A lysine near the end of a helix is the landmark of this site on a putative membrane protein from Mucilaginibacter: it hydrogen-bonds to the backbone of a 65-residue minibinder. All structures and binding effects described here are predicted by computation, and none is measured in a laboratory.

Target sequence: MKNKIFFIPLIAVGLLQACSSSEADKGADSTEVLADNGPVAEQSNVSSPAAADTAFANKAAISGMAEVALGKMAAAKGVSAEVKNFGNMMVKDHSMANEELMGIAKNKNITLPTGLDAEHQAKSDSLSKLSGKAFDEGYIKVMKEGHNKTLAIMNQEANGGQDAELKAFAAKTAPVVKHHLDELQSMK

Starting binder: MNFDDEYFQELLKRAEKKYPKYVKKAIKESDAPPPYAILMMAMKYASKEDYKELSKEFREELKEI

Predicted complex (target, then binder):
């Protein structure tokens, strides 16, 4: 990392800053919400997302972005074919899930985070410093831990959520995450 | 092979041509982000109607991976 510009903007800082700036700089949207023209149906025909469903959507969005970012890193830096191929699968499967979640959130007026939280950023930073076999081993460990947590989050929403679309998304995504875990378990 | 160079860069060029407003906003709100991040933010900014088209192209490109 000789040039701070090339490494910092690639993954986390730009996404976090853009998300914050975009929401803050659009203060006109808060004025439009003040008009309250849409919420008239909030009690009868259109249910607001429950806090638990919104919390799920935020956690799923962060997890999915992390899996894509780390998958891209593995495809580039991994040395074994298994790790590189798994990285590509992470980008493909989680990008598709991320887009589906964004579509649901857009229809429900849920604002999703567009950057990593501190925990996932720290994992990304740690992996970025590794190379060779050490990178492959660290990546597999991080992916196993992350996918176990994500599977639990998906099952919790599928079984206990209130929003039908988010529950269906979680129920659909859980077996995809389980398949990823099975692939990871077959690796050394 | 760089994943961003093959799949998301080409899709980003097409999205910029068809939806320059969303892509321009995504670039302005970011500090040199990768093509994937620009595309995700552009989809976030898109109207519900434009999102359907942009999302369809995004999903089709993912099948090539």
């Amino acid at each position: 990392m000789k040039n701070k510009i090339f490494f910092i903007p690639l993954i986390a800082v730009g996404l976090l800053q853009a998300c914050s700036s975009s929401e803050a700089d659009k203060g006109a949207d808060s004025t439009e919400v003040l008009a309250d023209n849409g919420p008239v149906a909030e009690q009868s025909n259109v249910s607001s997302p429950a806090a638990a469903d919104t919390a799920f959507a935020n956690k799923a969005a962060i997890s999915g972005m992390a899996e894509v970012a780390l998958g891209k890193m593995a495809a580039a830096k991994g040395v074994s074919a298994e790790v590189k191929n798994f990285g590509n699968m992470m980008v493909k499967d989680h990008s598709m899930a991320n887009e589906e979640l964004m579509g649901i959130a857009k229809n429900k007026n849920i604002t999703l985070p567009t950057g990593l939280d501190a925990e996932h950023q720290a994992k990304s930073d740690s992996l970025s410093k590794l190379s060779g076999k050490a990178f492959d081993e660290g990546y597999i460990k991080v992916m196993k831990e992350g996918h176990n947590k994500t599977l639990a989050i998906m099952n919790q929403e599928a079984n206990g959520g209130q929003d039908a679309e988010l529950k269906a998304f979680a129920a659909k995504t859980a077996p995809v995450v389980k398949h990823h875990l099975d692939e990871l378990q077959s690796m050394k | 092979m760089n994943f961003d160079d093959e799949y998301f860069q080409e899709l980003l060029k097409r999205a910029e041509k068809k939806y320059p407003k969303y892509v321009k906003k995504a670039i302005k709100e970011s500090d040199a982000p990768p093509p994937y991040a620009i595309l995700m933010m552009a989809m976030k900014y898109a109207s519900k109607e434009d999102y359907k088209e942009l999302s369809k192209e995004f999903r089709e490109e993912l099948k090539e991976i």

That lysine, target K106, meets binder M43, K44 and A46. The binder's third and fourth helices supply most of the interface, with Y51, S55, F58 and R59 gathered around target E99. Every substitution below is in the binder.

The first variant is A37→E, and the predicted direction of binding is upward. The alanine has no lasting contact, whereas glutamate reaches from the third helix to lie against target M65 and form a salt bridge with target K72. Length and charge probably both help, and this variant becomes the running best.

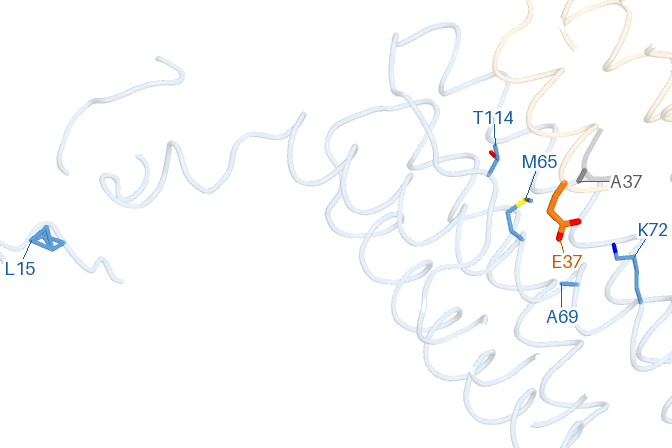
A37→E near target M65 and K72, with the old side chain gray, the new one orange and target residues blue. Throughout, dashed lines are the polar contacts of just the one model drawn; the text counts only contacts that most of the models share.

E37→F renders the binder far less sticky in the model. The ring still touches target M65 but cannot pair with target K72, suggesting that hydrophobic contact is a poor replacement for the carboxylate. Glutamate stays.

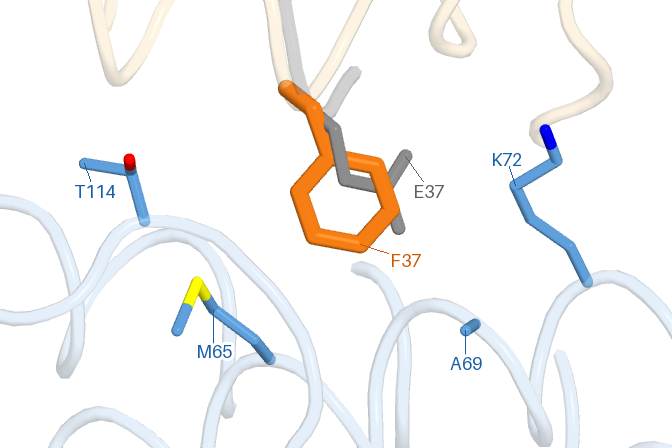
E37→F beside target M65, A69 and K72.

M43→I is expected to lower affinity sharply. The methionine's backbone hydrogen-bonds to target K106, but the variant cannot be placed reliably on the target. A β-branched side chain may distort this end of the third helix, and methionine is kept.

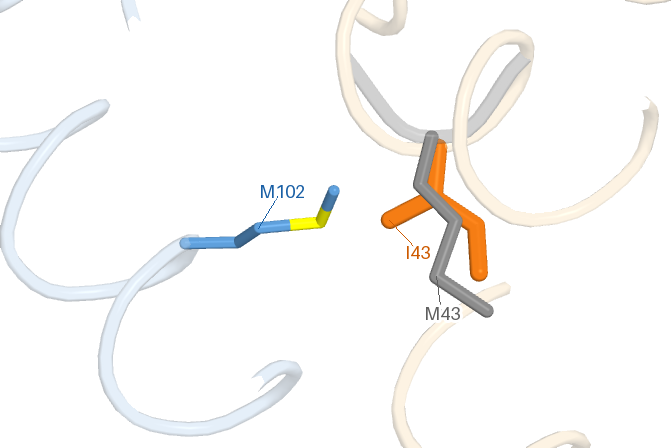
M43→I beside target M102.

For M40→Q, predicted binding heads steeply downward. Methionine nestles among target M65, N98 and T114, while glutamine only grazes target M102 and the binder moves. A polar amide seems ill suited to this partly nonpolar patch, so the running best stands.

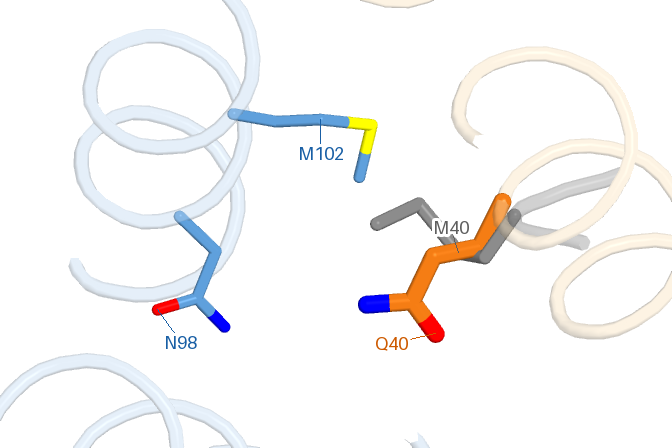
M40→Q near target N98 and M102, with the old binder laid onto the new pose.

F3→Y makes the modelled binder stickier. This loop residue keeps its backbone hydrogen bond to target N88 and its contact with target V91, while its ring leaves target K92 for K72. Binder Y36 also gains a hydrogen bond to target S95, so the benefit may be partly indirect. Tyrosine is carried forward.

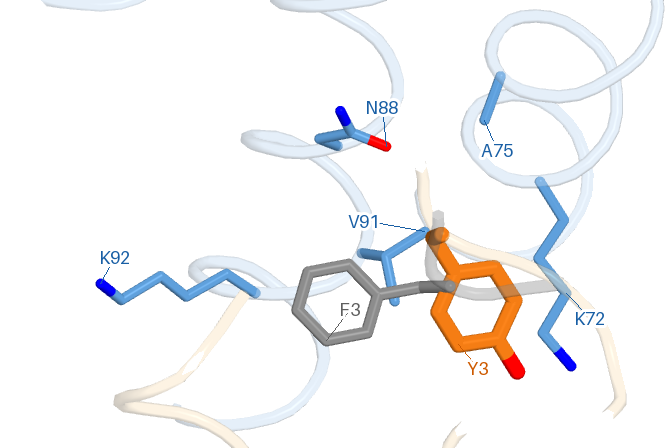
F3→Y among target K72, N88, V91 and K92.

N2→D + Y51→L + S55→K + I65→V is expected to reduce affinity greatly. In the running best, binder N2 and I65 touch target N88, and binder Y51 and S55 hydrogen-bond to target E99. The variant has no dependable bound arrangement and is dropped. Disruption around target E99 is plausible, but no single substitution can be blamed.

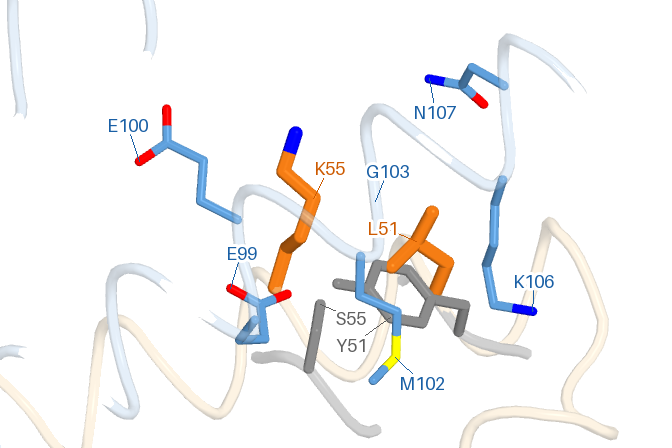
Y51→L + S55→K near target E99 and K106, with the variant laid onto the earlier design's pose.

With M41→Q + K44→Q + Y51→F + K63→E, computed binding moves upward. The binder resettles, and its Q44 adds a hydrogen bond to the backbone of target L112. Binder F51 gives up tyrosine's hydrogen bonds but still covers target E99, M102, G103 and K106, suggesting that the ring matters more than the hydroxyl. Binder Q41 brushes target T114, and position 63 trades a backbone bond to target K92 for contact with target M96. All four are kept, and their individual effects are unresolved.

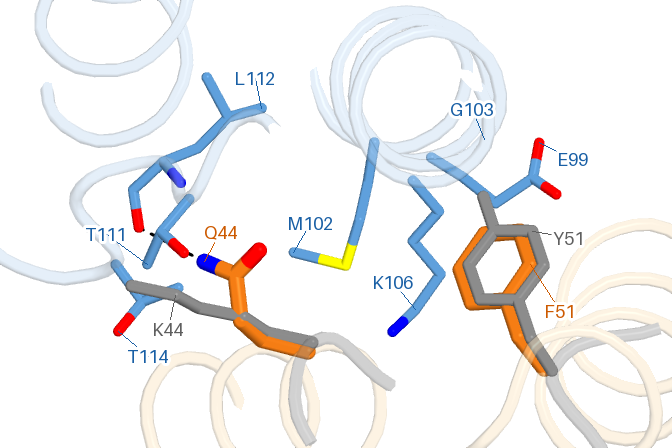
Y51→F + K44→Q near target E99, M102, K106 and L112, with the old binder laid onto the new pose.

R59→Y leaves the binder about as sticky as before in the prediction. A salt bridge to target E99 gives way to contact with target M96 and hydrogen bonds to the target backbone at M96 and E100. The exchange appears even, and arginine remains.

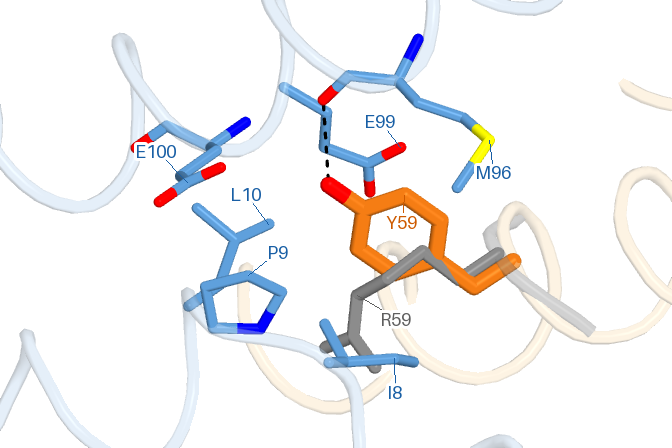
R59→Y near target M96, E99 and E100, with the old binder laid onto the new pose.

Y19→R is expected to weaken binding severely. Neither residue holds a contact with the target, yet the binder moves and its Y3 loses target N88 and V91. Local contacts do not explain this, though the tyrosine may support the binder's own fold. It is retained.

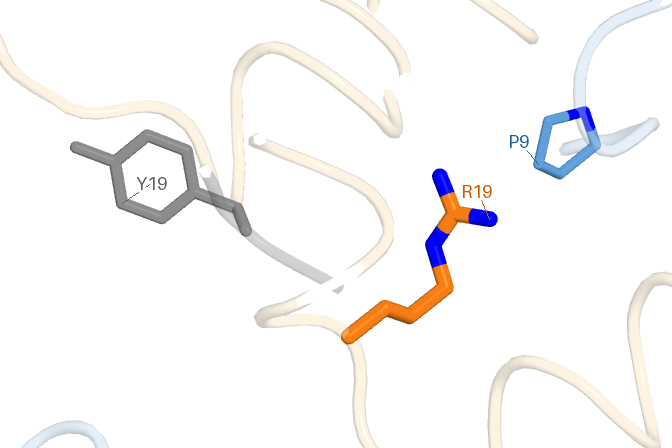
Y19→R near target P9, with the old binder laid onto the new pose.

For E37→L + Q44→W, the predicted direction is sharply downward. Leucine only skims target M65, and tryptophan spreads over more surface but forfeits the hydrogen bond to target L112. The binder shifts, drawing its Y36 and M40 away from target M65. Either substitution could be responsible, and neither is kept.

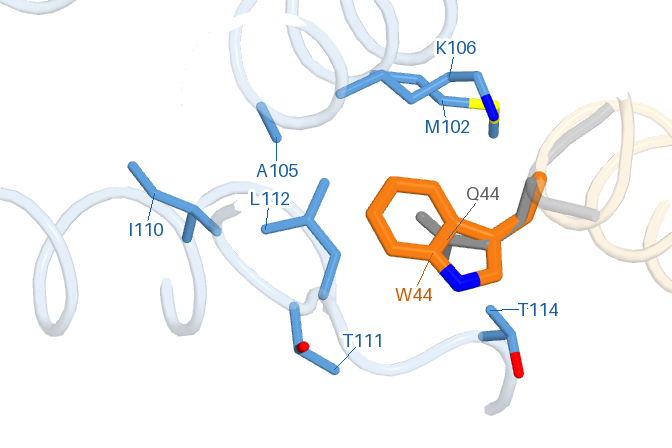
Q44→W among target M102, A105, K106, L112 and T114.

Q9→D makes the modelled binder neither appreciably more nor less sticky. This position in the first helix has no regular target partner with either side chain, and the running best is unchanged.

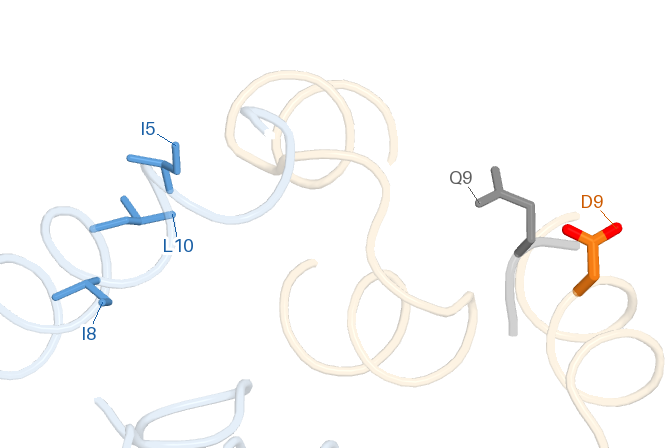
Q9→D with target I5, I8 and L10.

P33→A is expected to raise affinity. Neither residue engages the target, so contacts offer no explanation. Releasing proline's backbone constraint might let this loop seat the third helix better. Alanine joins the running best.

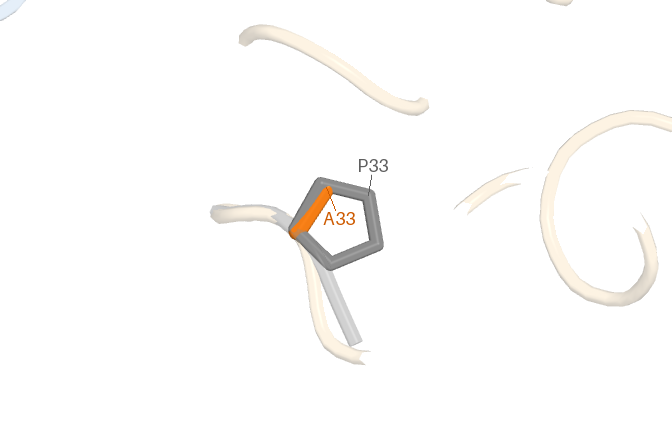
P33→A, with no target residue close enough to be drawn.

With Y36→F + M40→I, computed binding falls steeply. Phenylalanine keeps target V68 but loses target M65, S95 and the hydrogen bond to N98. Isoleucine, with less reach than methionine, also loses target M65 and N98. Both probably loosen the same patch, although their effects cannot be separated, and the pair is discarded.

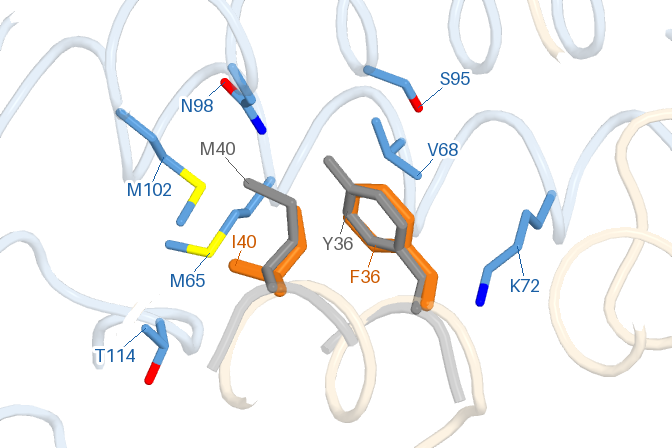
Y36→F + M40→I among target M65, V68, S95, N98 and M102.

Y3→L + S30→K renders the binder stickier in the prediction. Leucine keeps the contacts with target V91 and K92, though the backbone bond to target N88 goes. Where serine had no partner, lysine extends from the second helix to hydrogen-bond with target T114, including its backbone. That link may help, but the gain belongs to the pair, and both are carried forward.

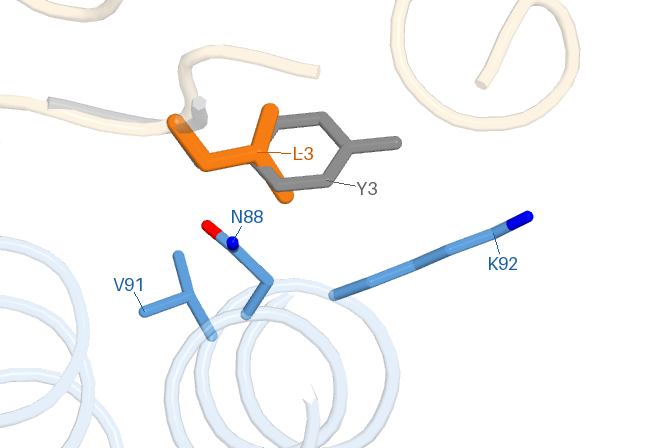
Y3→L beside target N88, V91 and K92.

K48→Y is expected to lower affinity greatly. Lysine lies at the fringe of target K106 and N107, and tyrosine finds no stable contact. The binder repositions, with its L3 losing target V91 and K92 and its Y36 losing target M65. The faint original contacts do not account for so large an effect. Lysine stays.

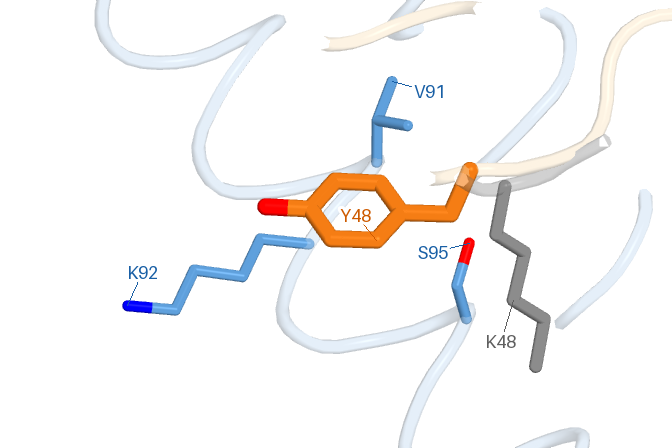
K48→Y with target V91, K92 and S95, the old binder laid onto the new pose.

For K30→D + E37→A + L39→A + E63→K, predicted binding goes far downward. Aspartate loses the hydrogen bonds to target T114, and alanine at 37 retains only glancing contacts. Position 63 loses its light touch on target M96, while 39 has no steady partner either way. Lost reach toward the target loop is a possible cause, though none is isolated, and the variant is set aside.

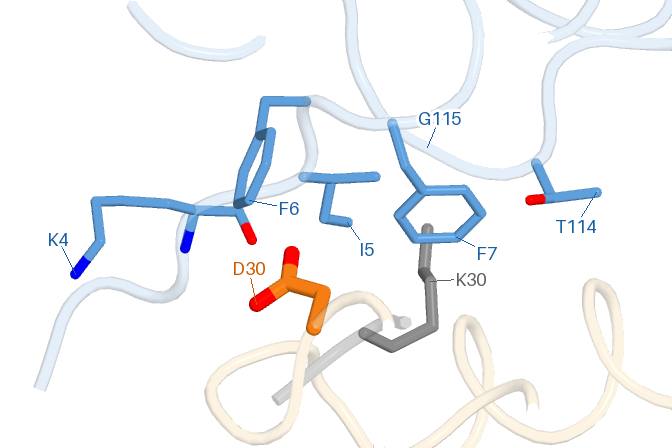
K30→D near target K4, I5, T114 and G115.

The best design overall carries F3→L + S30→K + P33→A + A37→E + M41→Q + K44→Q + Y51→F + K63→E. It is predicted to bind far better than the start, and its interface is modelled with confidence.

Final binder: MNLDDEYFQELLKRAEKKYPKYVKKAIKEKDAAPPYEILMQAMQYASKEDFKELSKEFREELEEI

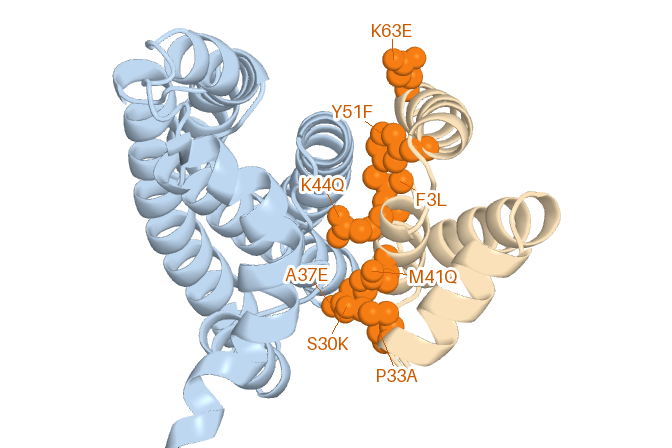
The final complex, with the target pale blue, the binder pale orange and side chains that differ from the start as orange spheres.

The predictions favor a binder that lays nonpolar side chains along the target helix: L3 and F8 at target V91, F58 and L62 at target S95, and an aromatic ring at 51 over target M102 and G103. At the centre, they favor tyrosine at 36 and flexible methionine at 40 against target M65 and N98, with glutamate beside them at 37.

Polar groups secure the edges. Binder K30, Q41 and Q44 hydrogen-bond to the target loop bearing L112 and T114, binder D5 pairs with target K72, and binder S55 and R59 engage target E99, although tyrosine serves about as well at 59. Target K106 is held by the binder's backbone where the third helix ends.

The predictions disfavor phenylalanine at 37, glutamine at 40 and isoleucine at 43. They also counsel care at binder positions with little or no target contact, preferring tyrosine to arginine at 19, alanine to proline at 33 and lysine to tyrosine at 48.